The starting design is an 86-residue helical minibinder that lies across the strands and a helix of a PAS fold-3 domain-containing protein from Sphingomonas. All structures and outcomes here are computed predictions, not measurements, and real binding may differ.

Target: MSHVPISCSGRAMPISATRVGAWQCDLATERLLWSDGVYDLFDLPRGSPVDREMAVDLYDPDSRAEMERLRARAIRDRTGFSVDALIWSAVGVDRWIRITARVECDRGRPVRLCGSKQDVTLEHLLWGGARAVAEGRYC

Starting design: DKEELRRQLEFVKEAAREYKAAFAASLKAMASSNPFEPLENFDLEEALRSYLYGMSDFQKANAKRFFATMDFLYETIERLEEALSQ

The binder's helix 1 runs from the loop around target I15 onto the strands bearing target V20, A22 and S116. The following binder loop reaches target Q24, L33 and W34, while helix 3 stretches from target F81 to the helix holding target L122 and W127. Each mutant is compared with the baseline, the best design so far. Residues are the binder's unless marked as the target's.

The first mutant is E18Q/N41K. E18 hydrogen-bonds to the backbone of target A17, while N41, in a loop, has no lasting contact. The pair is predicted to be tolerated, without gain, and is not kept. Q18 gives up the hydrogen bond and rests on target I15, suggesting that the bond is dispensable.

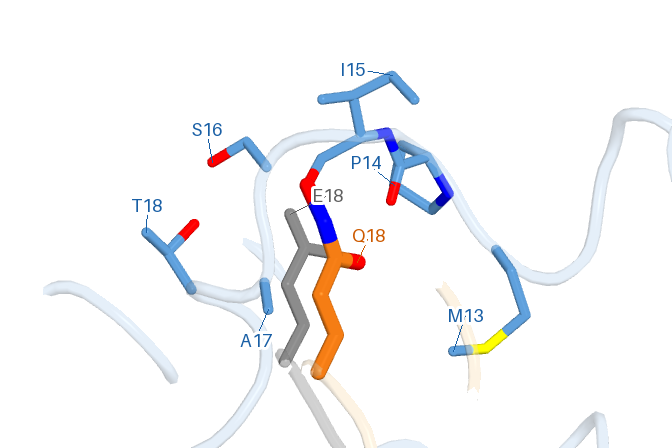
E18Q beside target I15, S16 and A17, with the old side chain gray, the new one orange and target residues blue. Each close-up shows one of several predicted models, with close polar atoms joined by dashes; the discussion ignores those that don't recur across predictions.

In Q8K/S26V/F36V/F58Y, Q8 starts against target I6, S26 grazes the strands, F36 lies on target L33 and W34, and F58 covers target G80 to S82. The calculation disfavors this mutant. V26 packs more closely and Y58 hydrogen-bonds to the backbone of target A101, but K8 disengages and V36 hardly reaches target W34. Losing the loop's aromatic ring may outweigh the gains.

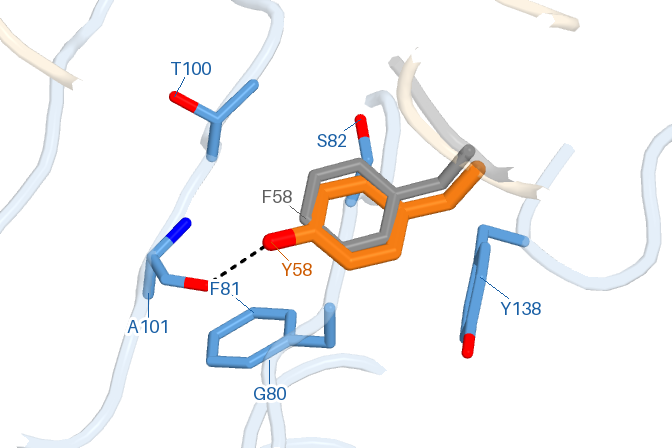
F58Y with target G80, F81, S82 and A101.

F11L/F23L/A31K/N62Y alters F11, on target I15, and N62, which hydrogen-bonds to target S82; F23 and A31 make little or no contact. It is less likely to bind, by the model. Y62 trades the hydrogen bond for broader packing, L11 nearly loses target I15, and F58 slides off target G80 and F81. The bulky tyrosine may be displacing helix 3.

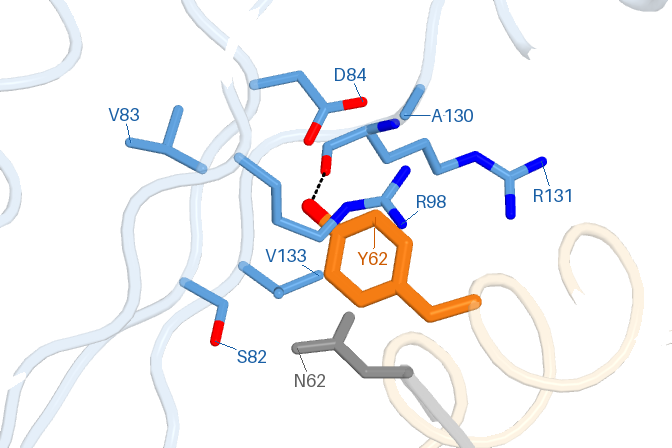
N62Y among target S82, D84, R98 and V133.

E4D/F11W shortens a residue that skims target C8 and enlarges the ring on target I15. It is expected neither to help nor to hurt, so the baseline stands. W11 spreads over target I6, C8, M13 and P14 while Q8 loses its contact, apparently an even exchange.

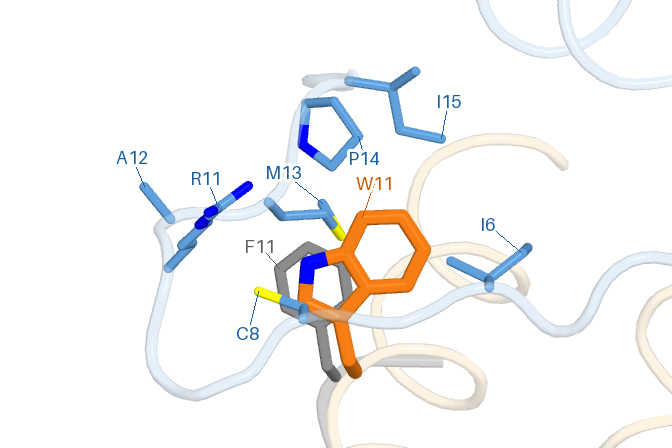
F11W with target I6, C8, M13 and P14.

Q8E/E18P/A22L/A25L runs along helix 1, where Q8 meets target I6, E18 meets target A17, and both alanines sit on target V20. It is inferior by the score. Both leucines still reach target V20, but the binder shifts, and E8 and P18 hold no contact. Proline may distort the helix, or the leucines may prop it away from the strand.

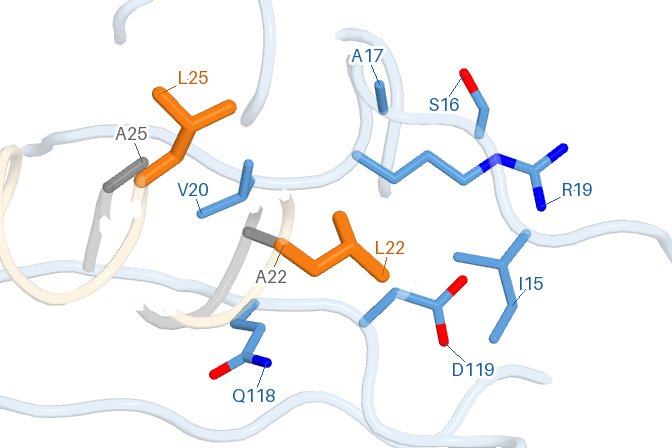
A22L and A25L near target V20 and Q118.

A22Q/A29G changes two alanines facing the strands, the first on target V20 and Q118, the second on target A22 and S116. This is predicted to be severely damaging. The model finds no reliable placement, so there are no contacts to read. Glutamine may crowd a tight spot, while glycine removes packing and tends to loosen helices.

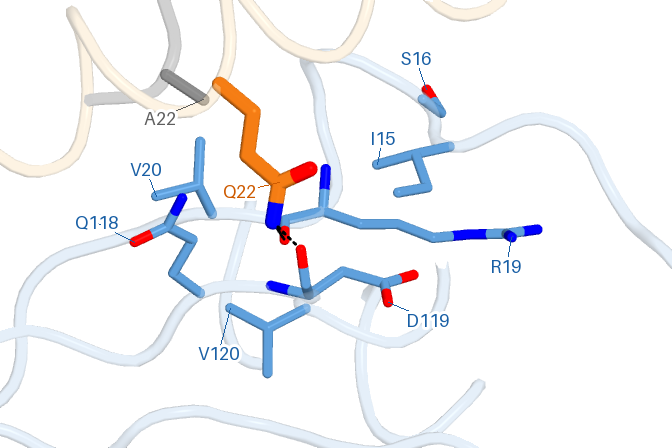
A22Q with target V20 and Q118.

Next comes A29L/P35M/R65Q/L80A. A29 and P35 both touch target A22, R65 lies on target Y138 near the like charge of target R98, and L80 is off the interface. The set is predicted to be tolerated, but is not adopted. In a shifted pose, L29 adds target G21, M35 moves to target C114 and G115, and Q65 hydrogen-bonds to target E123. Contacts lost early in helix 1 may offset these, though position 29 evidently has room to grow.

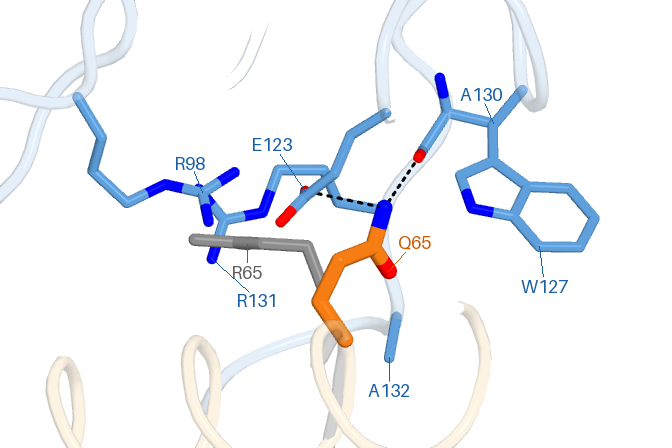
R65Q with target R98, E123 and R131, the old binder laid onto the new pose.

F11W/M30R/T69S/L73W involves F11 on target I15, M30 on target T100 and A101, and T69 and L73 on target L122, with T69 also hydrogen-bonded to target W127. The mutant is far less likely to bind, by the model, and cannot be placed with confidence. Since F11W was tolerated earlier, suspicion falls on the others, perhaps on a charge replacing the packed methionine.

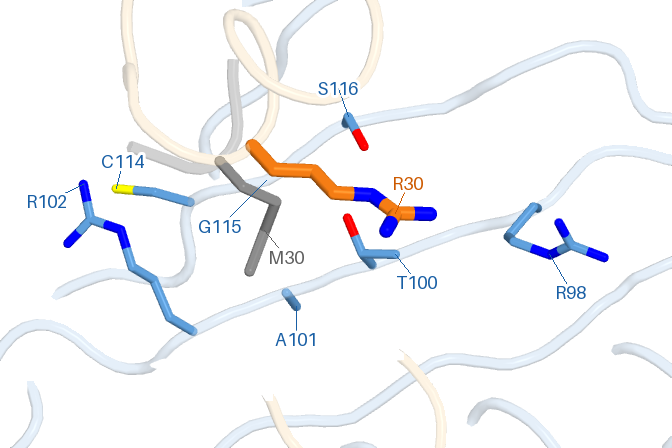
M30R near target T100, A101 and R102, the mutant laid onto the baseline's pose.

Q8G/F11M/N62E/L73W replaces residues touching target I6, I15, S82 and L122, respectively. The calculation strongly disfavors it. E62 keeps its hydrogen bond and adds a salt bridge to target R98, and W73 keeps its partner, but G8, M11 and A15 all let go as the binder moves. A loosened helix 1 is a plausible cause.

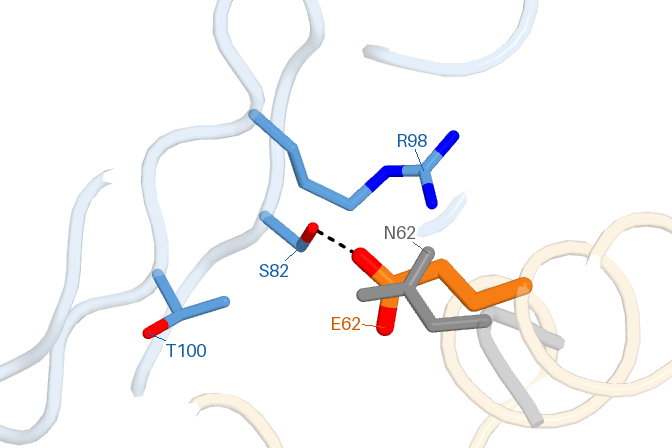
N62E with target S82, R98 and T100.

Y19K/R65I removes the tyrosine that packs against and hydrogen-bonds to target E123, along with the arginine near target R98. These swaps are expected to hurt badly, and no trustworthy complex emerges. Both look reasonable by charge alone, so the tyrosine's shape may matter more, although neither swap is tested separately.

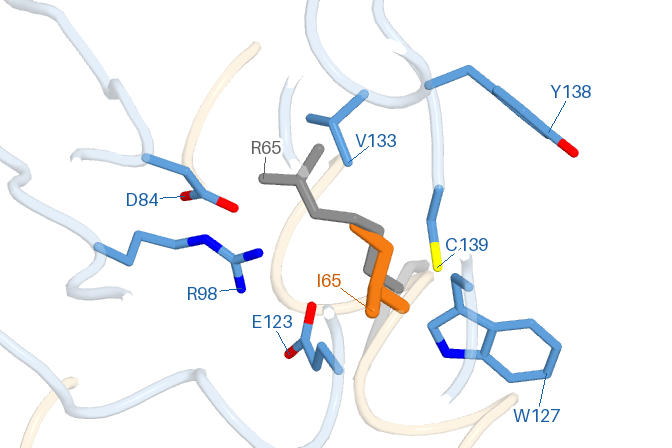
R65I near target R98, E123 and Y138, the mutant laid onto the baseline's pose.

F11Y/T69K adds a hydroxyl to the ring on target I15 and replaces the threonine bonded to target W127. It is far inferior by the score. K69 touches that tryptophan without the hydrogen bond, and helix 1 relocates, taking Y11 to target L126 and lifting A22 off target V20. A long, charged lysine may not fit where threonine did.

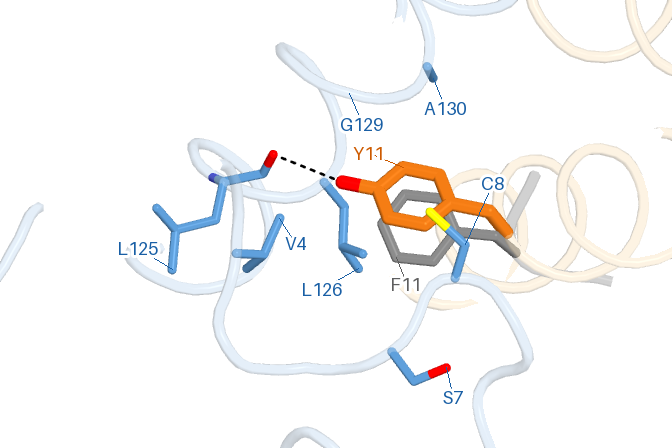
F11Y with target L125, L126 and A130, the old binder laid onto the new pose.

E18Q/F72L revisits the glutamate bonded to target A17 and trims the ring lying on target P5, L126 and W127. It is predicted to be advantageous and becomes the baseline. L72 keeps target L126 and W127, Q18 lies on target I15 and S16, and S26 gains a hydrogen bond to target Q118. Because E18Q made no difference alongside N41K, F72L is the likelier contributor, perhaps letting the binder settle more snugly.

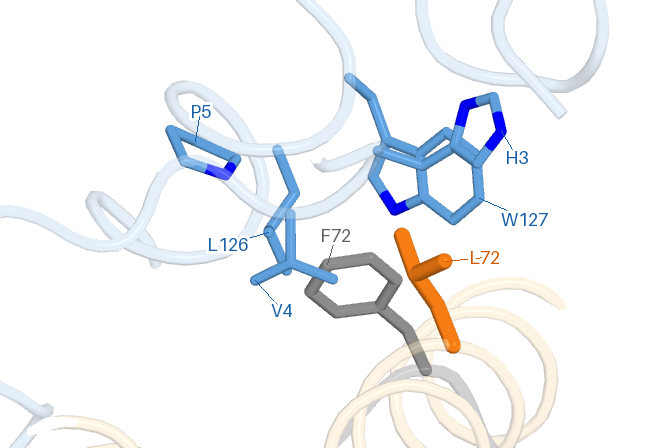
F72L with target P5, L126 and W127.

On this baseline, V12M/A29I/P35A/T76I changes the noncontacting V12, A29 on target A22 and S116, P35 on target A22, Q24 and L33, and T76 on target V4. The calculation has no preference, and the swaps are dropped. I29 adds target G21 and F36 spreads further, but A35 and I76 make only glancing contact, so gains and losses may cancel.

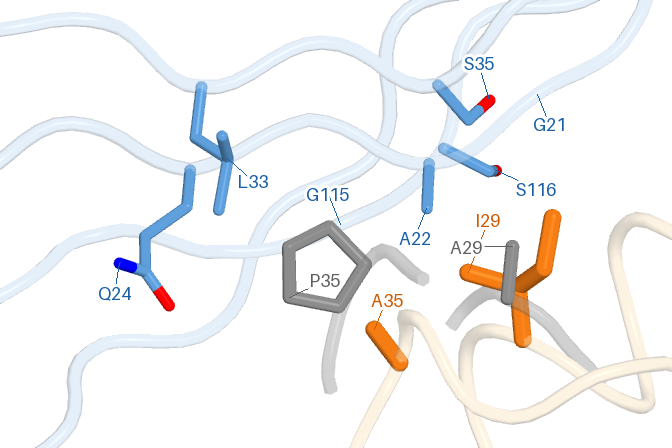
A29I and P35A with target G21, A22, Q24 and S116.

S32W/L72Y enlarges a loop serine, which has a backbone hydrogen bond to target R102, and the leucine on target L126 and W127. It is expected to hurt. Y72 keeps both partners, but W32 turns to target A22, and M30 and S33 lose contacts with the strands. The tryptophan probably disturbs the loop, though restoring a ring at 72 may also cost something.

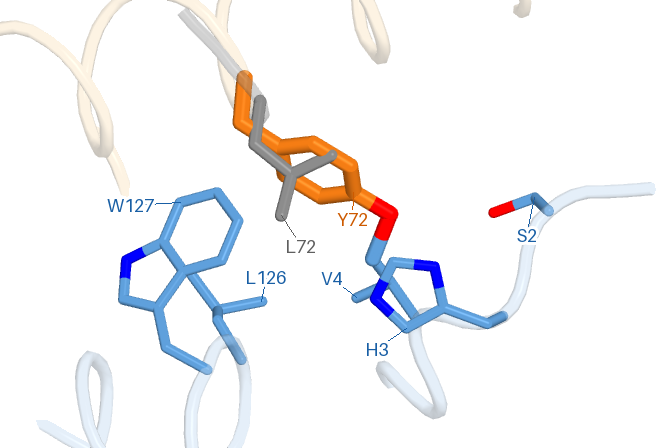
L72Y with target V4, L126 and W127.

E14R/F23V/A25E/A29I lies wholly in helix 1. E14 has no partner, F23 brushes target Q118, A25 sits on target V20, and A29 on target A22 and S116. The calculation favors this mutant, and all four swaps join the baseline. E25 keeps target V20, I29 adds target G21, and in the adjusted pose S26 and S33 hydrogen-bond to target S116 and R102, respectively. Fuller packing at 29 may help, but A29I brought no net gain in its earlier combination, so the credit stays with the set.

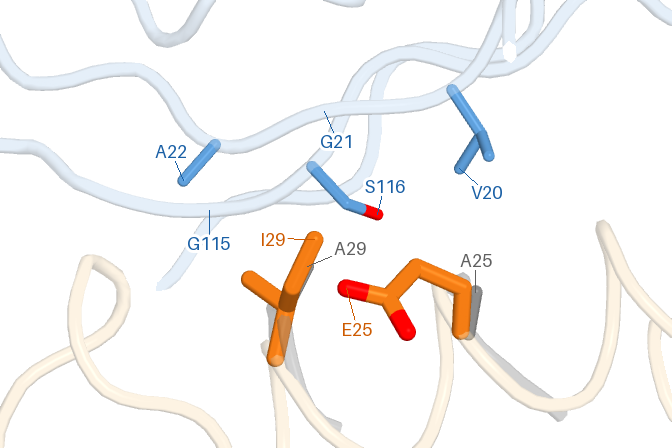
A29I and A25E with target V20, G21, A22 and S116.

S56E/Q59I alters two residues around the start of helix 3, neither in steady contact with the target. It is predicted to be damaging. Neither new side chain engages, and the distant S33 loses its backbone bond to target R102. The local contacts do not explain the result.

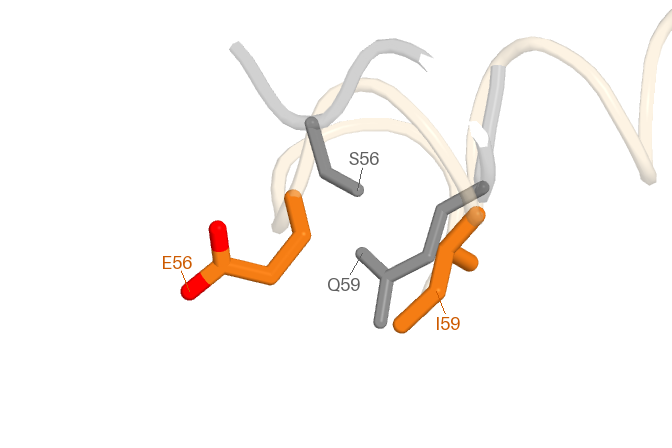
S56E and Q59I, with no target residue near enough to draw.

F58G/Q59I pairs the same swap at 59 with removal of the ring covering target G80, F81, S82 and T100. This mutant is less likely to bind, by the model. The binder shifts and I59 finds target Y138, while G58 only skims target G136 and R137. Lost aromatic packing is a likely reason, although Q59I appears in the previous loss too.

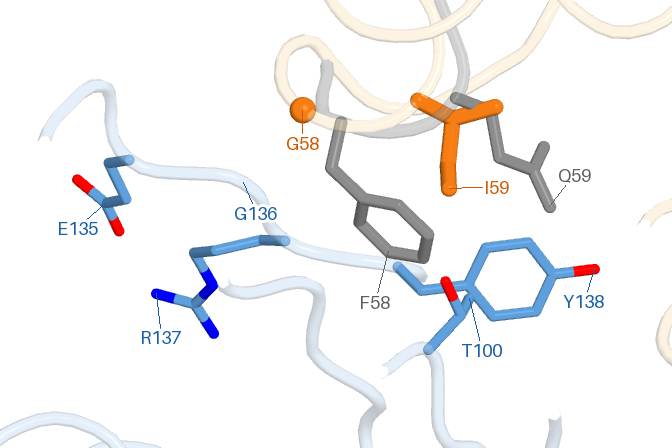
F58G and Q59I with target G136, R137 and Y138, the old binder laid onto the new pose.

Q18D/M30R/F36N/F58Y changes Q18 on target S16, M30 on target T100, A101 and G115, F36 on the patch around target W23 and W34, and F58 around target F81. It is expected to hurt greatly. Y58 retains most of its partners, but R30 and N36 disengage, and the loop's bonds to target R102 vanish. Polar side chains probably cannot replace these two hydrophobic anchors.

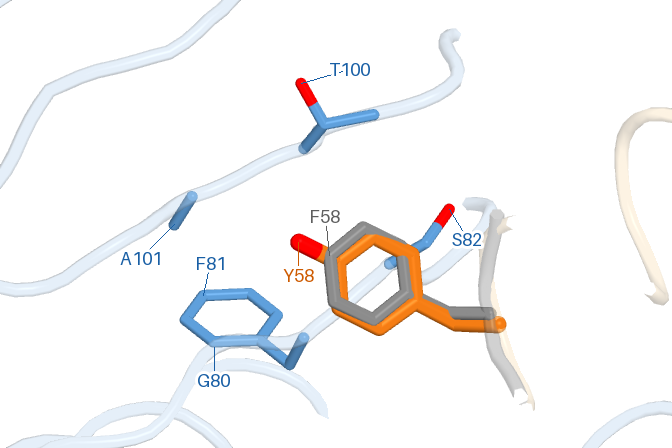
F58Y beside target G80, F81, S82 and T100.

The best design overall is E14R/E18Q/F23V/A25E/A29I/F72L, which is more likely than the start to bind, by the model, and has a confidently predicted interface.

Final design: DKEELRRQLEFVKRAARQYKAAVAESLKIMASSNPFEPLENFDLEEALRSYLYGMSDFQKANAKRFFATMDLLYETIERLEEALSQ

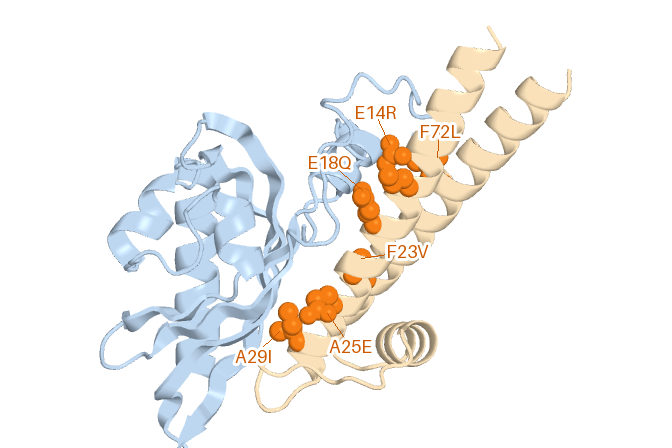
The final complex, with the target pale blue, the binder pale orange and side chains that differ from the start as orange spheres.

The predictions favor a binder that covers the target's strands with hydrophobic side chains: methionine at 30 on target T100 and A101, phenylalanine at 36 around target W34, and an aromatic ring at 58 around target F81. Position 29 accepts leucine or isoleucine over target G21 and A22, whereas 22 seems best left as alanine. Against the target's helix, the preferred set is Y19 on target E123, T69 bonded to target W127, and leucines at 72 and 73 on target L126. Small polar residues complete the fit, with S26 bonding to target S116, N62 to target S82, and S32 and S33 making backbone bonds to target R102.

The swaps came in groups, so the warnings are inferences. The calculation disfavors mutants that put charged, polar or much smaller residues at the hydrophobic anchors, add bulk at 22, 32, 62 or 73, place lysine at 19 or 69, or introduce glycine or proline into the contacting helices. In those mutants, an extra hydrogen bond or salt bridge does not appear to make up for disturbed packing.